The target is an antitoxin VbhA domain-containing protein from Cyanobacteriota.

Target sequence: MSGKDVRESSQNANSQDAAELEKLKARVDRAIVDARLSREERDDIMRRIYADGRVSVEECEVLRLLQNKIWEGEIQID

Starting antibody Fv, with VH and VL each numbered sequentially: VH: QVQLQQPGAELVQPGTSVRLSCKASGYTFTEFLMHWVKQRPGQGLEWIGEIVPLSGITNYNEKFKTKATLTVDKSSSTAYMQLSSLTSEDSAVYYCTRPRSGTRALEYWGQGTLVTVSA VL: DIQMTQSPASLSASVGETVTITCRASGNINKKLAWYQQKQGKSPQLLVYNADNLDDGVPSRFSGSESGTQYSLKINSLQPEDFGSYYCQHYYDLVFTFGSGTKLELK

Predicted structure:
């Protein structure tokens, strides 16, 4: 029975992912404080989230937060 | 293993819409981006867009932004692409495809759906 | 958008020959480039990712390399199963761009 013996390798990479997630959160938090974000920086945030072909639950929350703030007009894209 | 199942063909009339399906198995559907790619007969590959299955967030090639609409049904692990206002230019094979883990290079491909828009 | 210029458009070669296919990116793509093989009537198959990493199961006669914004796929000692179409593709930006393709035909 081998299906349950496979270690969750995505969890083993979590220290690298956690550091990148914290940087992404900080960039979004700064954009909320500034109420503005350049198109280039928005695209860079999205590019980093998409870079490994996966979007984690935590990254999805970052995307959702950013998208909602832009949609509501609380962050202006310039 | 990872499989992306697509219907083999769709025959449709101009001016109508069609919804193409891509049923995923062998992995956690909500974990990976899903992409769509167009190939006209005897021609190259064009990227249409991608969707985040967990949230439904999409990113489109500007060329296709008004032509294609990407959605998912998480409960059935199925991605969909609707093509609207069909013309003969839309006759092509359409692939769904998933990235390799760790990169956005496209490792897993469906067999493609041949869409034929009858004159 | 970053464009990929792929050359040649077609190439005729014999079994046993070595060929090189090239893609030039219009801007920096930081090695975020893949090579695909597509045989007639089949889905594309990934050969190389991140410019020079072979996908699992890809024969070692395939290799990828880069110099600046020019990316190359080299096929040593062609085998009959290698004939088909080849595409490069970058994934550096949010928008993916494929090269126009190279049809590799048996001479």
């Amino acid at each position: 029975m081998s299906g349950k013996d496979v270690r969750e390798s995505s969890q083993n990479a979590n220290s690298q992912d956690a550091a990148e997630l914290e940087k992404l959160k900080a960039r979004v938090d700064r954009a909320i404080v500034d109420a503005r974000l350049s198109r280039e920086e928005r695209d860079d945030i999205m590019r980093r989230i998409y870079a490994d072909g996966r979007v984690s639950v935590e990254e999805c929350e970052v995307l959702r937060l950013l998208q909602n703030k832009i949609w509501e007009g609380e962050i202006q894209i310039d | 293993q990872v499989q992306l199942q697509q219907p083999g063909a769709e025959l449709v009339q101009p001016g109508t819409s069609v919804r193409l399906s891509c049923k995923a198995s062998g992995y956690t559907f909500t974990e990976f981006l899903m992409h769509w790619v167009k190939q006209r007969p005897g021609q190259g590959l064009e990227w249409i867009g991608e969707i985040v299955p967990l949230s439904g967030i999409t990113n489109y090639n500007e060329k296709f932004k008004t032509k294609a609409t990407l959605t998912v049904d998480k409960s059935s692990s199925t991605a969909y692409m609707q093509l609207s206002s069909l013309t003969s230019e839309d006759s092509a094979v359409y692939y769904c495809t998933r990235p390799r883990s760790g990169t956005r290079a496209l490792e897993y491909w469906g067999q493609g759906t041949l869409v034929t828009v009858s004159a | 958008d970053i464009q990929m210029t792929q050359s040649p458009a077609s190439l005729s070669a014999s079994v046993g020959e070595t060929v090189t296919i090239t893609c030039r990116a219009s801007g920096n793509i930081n090695k975020k480039l893949a090579w695909y093989q597509q045989k007639q009537g089949k889905s594309p198959q990934l050969l190389v990712y991140n410019a020079d990493n072979l996908d699992d199961g890809v024969p070692s006669r395939f290799s990828g390399s880069e110099s600046g914004t020019q990316y190359s796929l080299k096929i040593n000692s062609l085998q009959p199963e290698d004939f088909g179409s080849y595409y490069c593709q970058h994934y550096y930006d949010l928008v993916f761009t494929f090269g126009s393709g190279t049809k590799l035909e048996l001479k």

All structures and outcomes described here are computed predictions, not measurements.

The first variant, VH G102F, produces much weaker predicted binding. In CDR-H3, Gly102 forms a backbone hydrogen bond with target Asp52, whereas the phenylalanine variant cannot be placed reliably on the target. The loop may need glycine's flexibility or small size to bring the backbones together.

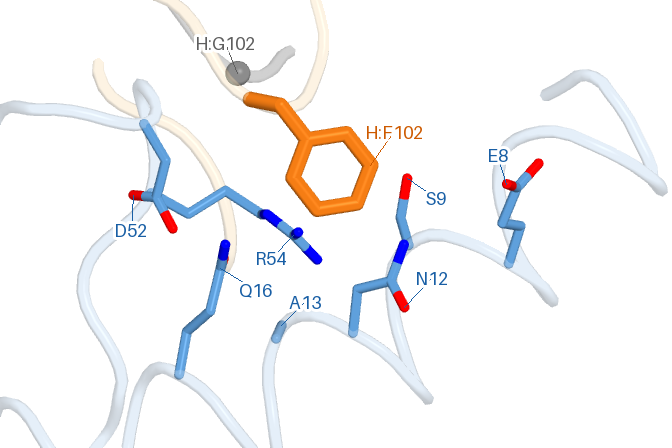
VH G102F near target Asp52 and Arg54, with the old side chain in gray, the new one in orange and target residues in blue. In every panel, a dashed line is a polar contact in that particular model; only those that persist from model to model count as bonds in the text.

Predicted binding with VH L54Q and VL Y92T worsens. VH Leu54 in CDR-H2 rests against target Val57 and Cys60, and the backbone of VL Tyr92 in CDR-L3 hydrogen-bonds to target Arg47. Polar glutamine plausibly suits the nonpolar patch less well, but the new complex is uncertain and either substitution could be responsible.

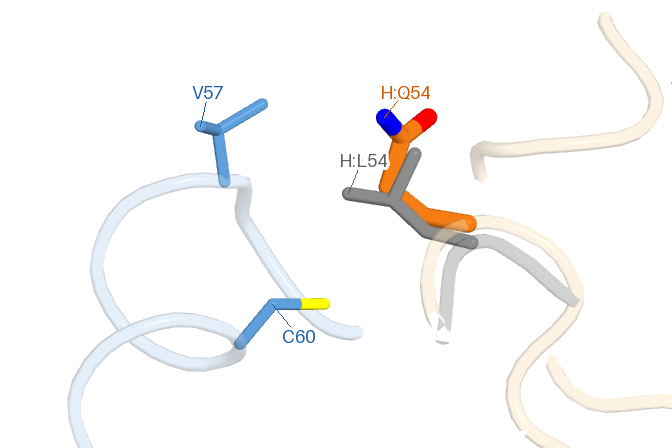
VH L54Q beside target Val57 and Cys60.

When VH E50A, V52P and G102E are applied, binding should weaken sharply. In CDR-H2, Glu50 and Val52 lie against target Tyr50, with Val52 also reaching target Val55. No dependable arrangement emerges for the variant. Alanine may leave a gap, proline may distort CDR-H2, and glutamate may be repelled by target Asp52.

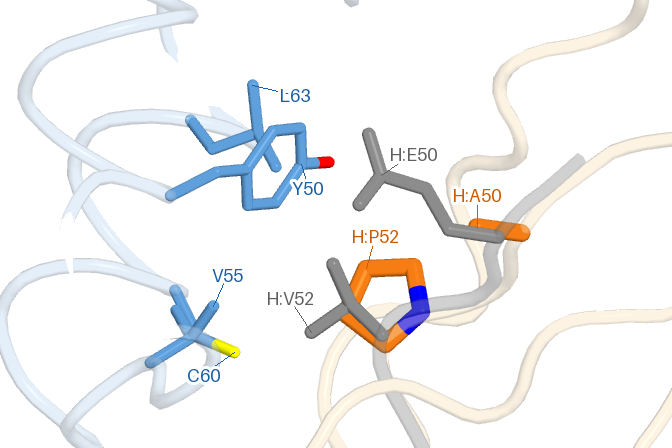
VH V52P and E50A with target Tyr50 and Val55.

With VH E31N and N59Y in place, modelled binding is far weaker than for the running best. Glu31 in CDR-H1 makes a salt bridge with target Arg54 and a backbone hydrogen bond with target Val55, while VH Asn59 only grazes target Tyr50. The new contacts are unresolved. Loss of the charge pair is a likely cost, although the bulkier tyrosine may contribute.

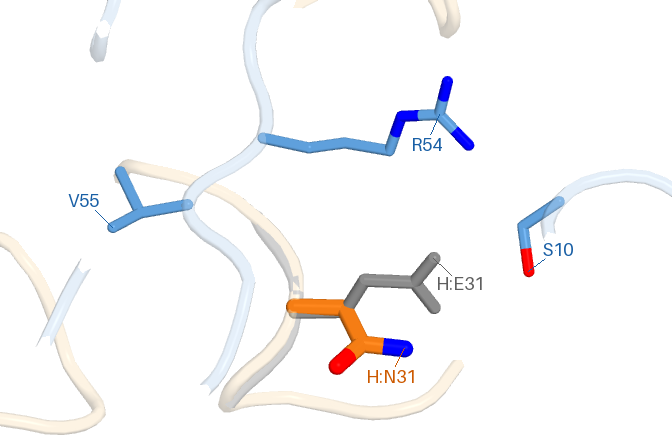
VH E31N, superimposed on the earlier design's pose, with target Arg54 and Val55.

For VH L33R with VL Y92E, predicted affinity is greatly diminished, and no clear binding mode remains. Leu33 in CDR-H1 sits among target Tyr50, Gly53 and Val55, its backbone bonded to that of Gly53. A long, charged arginine probably fits this nonpolar site poorly, though its effect cannot be separated from that of replacing VL Tyr92.

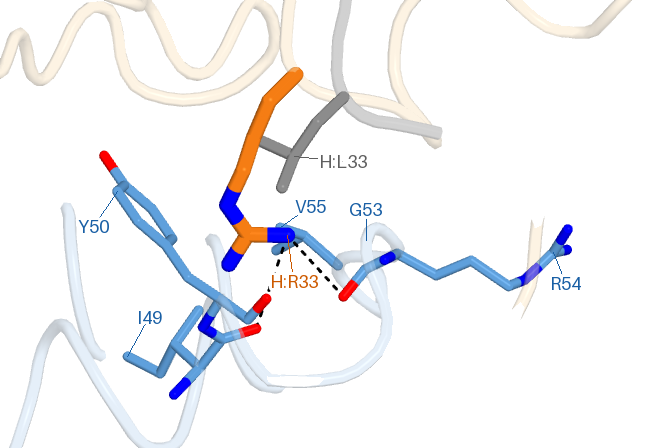
VH L33R among target Tyr50, Gly53 and Val55.

VH S55A produces tighter predicted binding and becomes the running best. Serine and alanine at this CDR-H2 position both make only glancing contact with target Cys60 and Arg64, so the contacts do not explain the gain. Removing the hydroxyl may lower the cost of shielding the position from water.

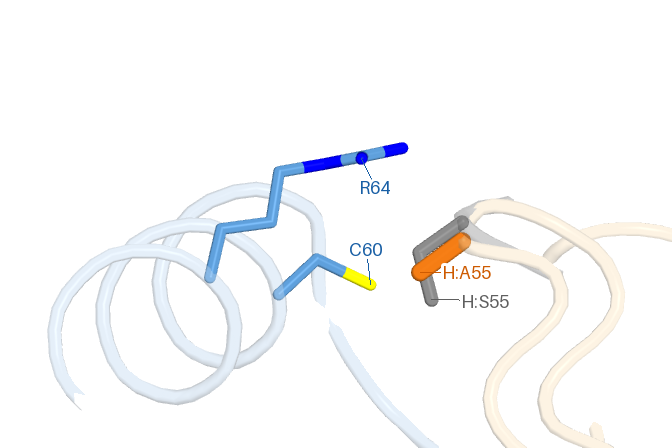
VH S55A beside target Cys60 and Arg64.

Modelled binding with VH G26N and L33R worsens greatly. VH Gly26 has no stable contact with the target, whereas arginine again displaces the leucine lying against target Tyr50 and Val55. The variant's placement is uncertain, but a repeated loss with a different partner substitution points toward L33R.

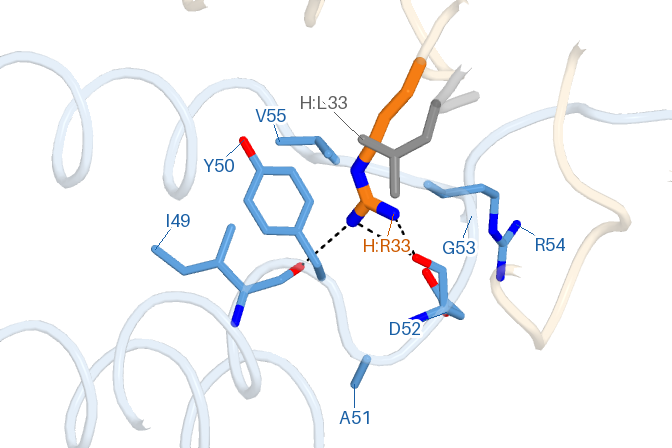
VH L33R with target residues Ile49 through Val55.

When VH G26Y, E31S and T103Y are applied, the hold on the target should weaken markedly. VH position 26 still makes no lasting contact. VH Ser31 loses the salt bridge to target Arg54 and the backbone bond to Val55, and VH Tyr103 keeps a backbone bond to target Asp52 but not to Gly53. Closer packing of VH Ala55 on target Cys60 does not compensate. As with E31N, the result suggests that the negative charge matters.

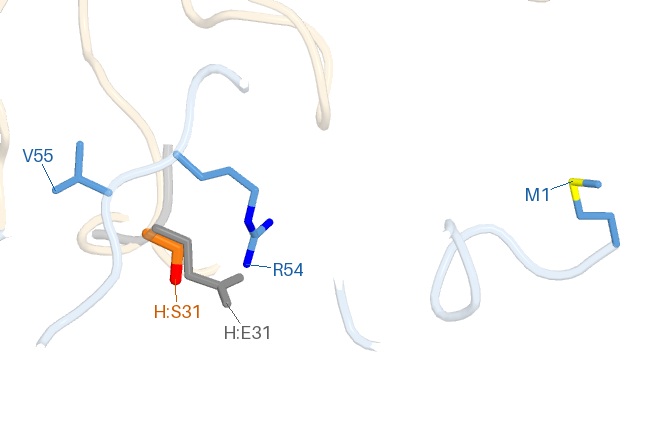
VH E31S near target Arg54 and Val55.

With VH R104P in place, predicted binding is much weaker than for the running best. Arg104 in CDR-H3 lies against target Tyr50 and Ala51, and the proline variant yields no trustworthy complex. Proline lacks arginine's reach and restricts the backbone, either of which could account for the loss.

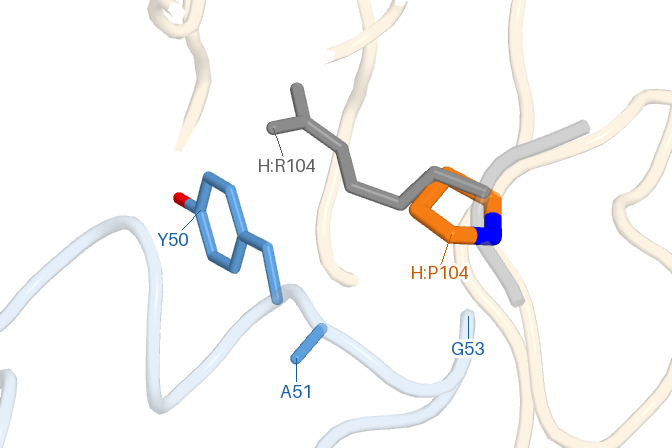
VH R104P beside target Tyr50 and Ala51.

For VH F32Y with S101G, computed affinity improves over the running best, and both are carried forward. Tyr32 in CDR-H1 preserves the packing on target Arg54 and adds a hydroxyl suited to that polar neighbour. Gly101 in CDR-H3 gives up serine's hydrogen bond to the same arginine. Elsewhere, VH Ala55 settles against target Cys60, while VH Thr103 loses its backbone bonds to target Asp52 and Gly53. These mixed changes offer no clear explanation for the gain.

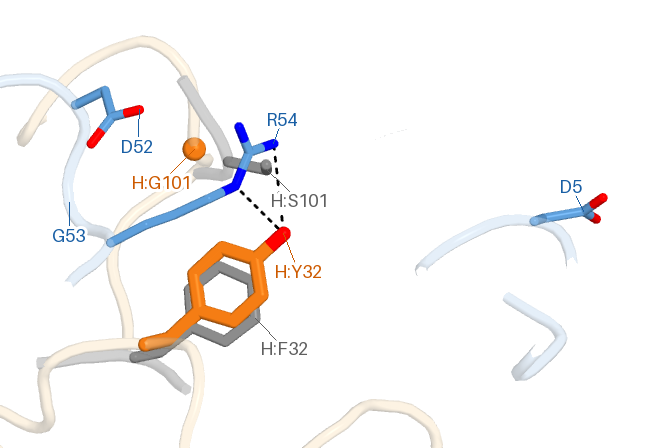
VH F32Y and S101G around target Asp52 and Arg54.

VH T103S with VL D93Y produces essentially unaltered predicted binding, and the pair is not kept. VH Ser103 regains a backbone bond to target Asp52, while position 93 in CDR-L3 only brushes target Arg47 as either residue. The added bond brings no evident net benefit.

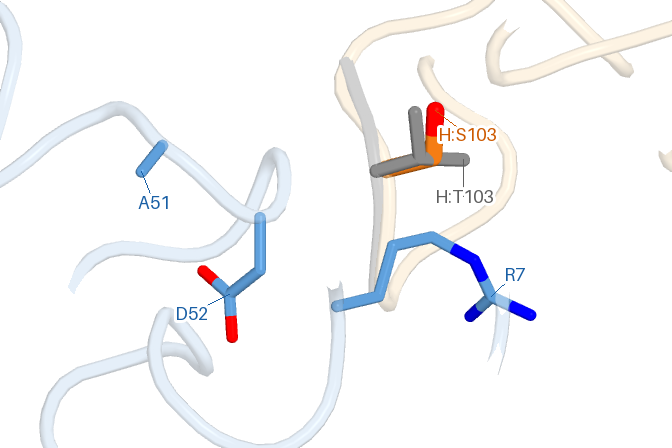
VH T103S near target Ala51 and Asp52, with the old binder superimposed on the new pose.

Predicted binding with VL N30K, K32G and D93Y improves, making this variant the running best. Neither CDR-L1 position, 30 or 32, steadily touches the target before or after, and VL Tyr93 remains at the fringe of target Arg47. However, VL Tyr92 now packs against that arginine and hydrogen-bonds to it, while VL Leu94 loses its packing there. The benefit may therefore be indirect, through repositioning of Tyr92, and no single substitution can be credited.

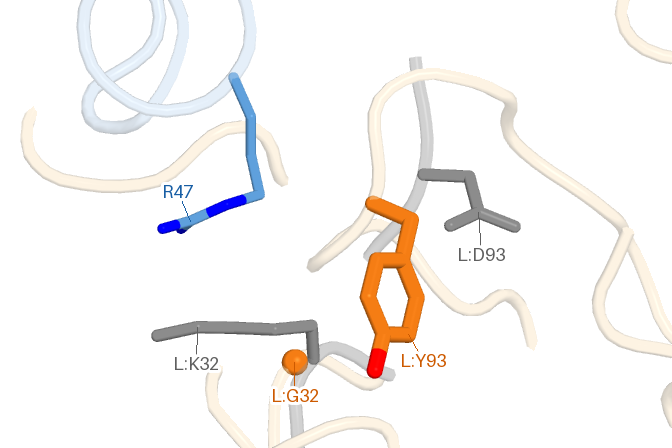
VL D93Y and K32G with target Arg47.

When VH E50D, V52A and G102T are applied, binding should weaken substantially. The shorter VH Asp50 no longer reaches target Tyr50, VH Ala52 only skims target Tyr50 and Val55, and VH Thr102 loses the backbone bond to target Asp52. VH Arg104 gains a hydrogen bond to the target Tyr50 backbone and packing on Asp52, apparently too little to offset these losses. Even chemically conservative shortening seems able to loosen the fit around Tyr50.

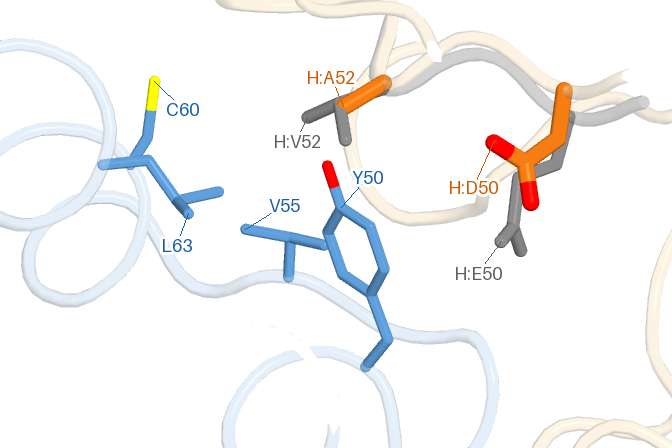
VH V52A and E50D with target Tyr50 and Val55.

With VH T30I, VH L33Y and VL Y92E in place, expected binding is far weaker than for the running best. VH Thr30 makes only marginal contact with target Val55, but VH Leu33 is central and VL Tyr92 now engages target Arg47 closely. The variant has no well-defined bound position. Tyrosine may crowd the leucine's site, and glutamate, despite complementing arginine's charge, cannot supply a ring's packing surface.

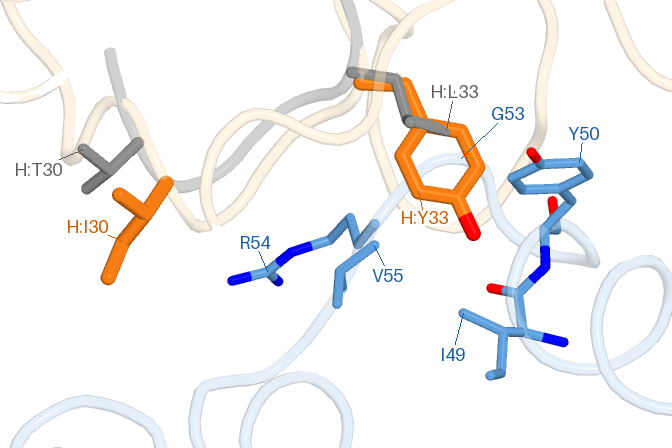
VH L33Y and T30I near target Tyr50, Gly53 and Val55.

For VH Y32F with G101S, predicted affinity is roughly retained, and the running best stands. VH Phe32 still lies against target Arg54 but lacks the hydrogen bond that Tyr32 makes to it in the running best. VH Ser101 supplies one instead, and VH Thr103 recovers its backbone bond to target Gly53. This exchange may explain why reversing a previously favourable pair costs little in this background.

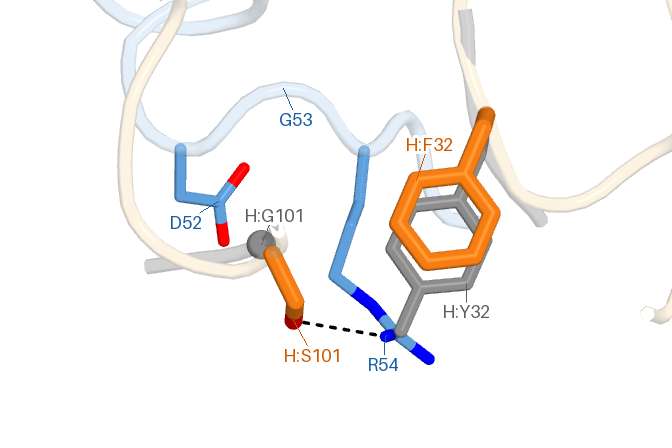
VH Y32F and G101S with target Asp52, Gly53 and Arg54.

The best design overall carries VH F32Y, S55A and S101G with VL N30K, K32G and D93Y. It is predicted to bind far better than the starting design, with a confidently modelled interface.

Final sequence: VH: QVQLQQPGAELVQPGTSVRLSCKASGYTFTEYLMHWVKQRPGQGLEWIGEIVPLAGITNYNEKFKTKATLTVDKSSSTAYMQLSSLTSEDSAVYYCTRPRGGTRALEYWGQGTLVTVSA VL: DIQMTQSPASLSASVGETVTITCRASGNIKKGLAWYQQKQGKSPQLLVYNADNLDDGVPSRFSGSESGTQYSLKINSLQPEDFGSYYCQHYYYLVFTFGSGTKLELK

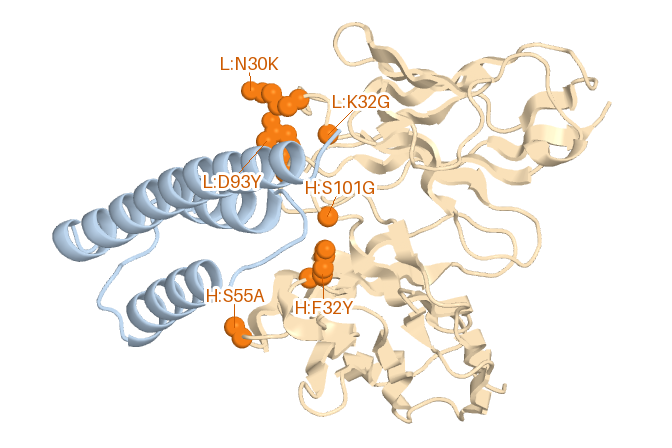
The whole final complex, with the target in pale blue, the binder in pale orange and side chains that differ from the start as orange spheres.

The predictions favour a binder that fits closely around target Tyr50 and the loop from Asp52 to Val55. That fit uses a medium-sized hydrophobic residue at VH Leu33, sufficient reach at VH Glu50, Val52 and Arg104, and glycine at VH 102 for backbone pairing. Target Arg54 is best met by acidic VH Glu31, an aromatic ring at VH 32 and a hydroxyl at either VH 32 or 101. Along the target helix from Val57 to Gln67, the favoured surface is nonpolar: VH Leu54, Ile57 and a small Ala55. VL Tyr92 provides a ring and a hydrogen bond for target Arg47, while VL Leu94 covers target Asp43, Met46 and Tyr50.

The predictions most directly disfavour bulk at VH 102 and proline at VH 104. On the evidence of combined substitutions, they also argue against charged or aromatic residues at VH 33, neutralizing VH Glu31, shortening VH 50 and 52, a polar residue at VH 54, and removing the ring of VL Tyr92.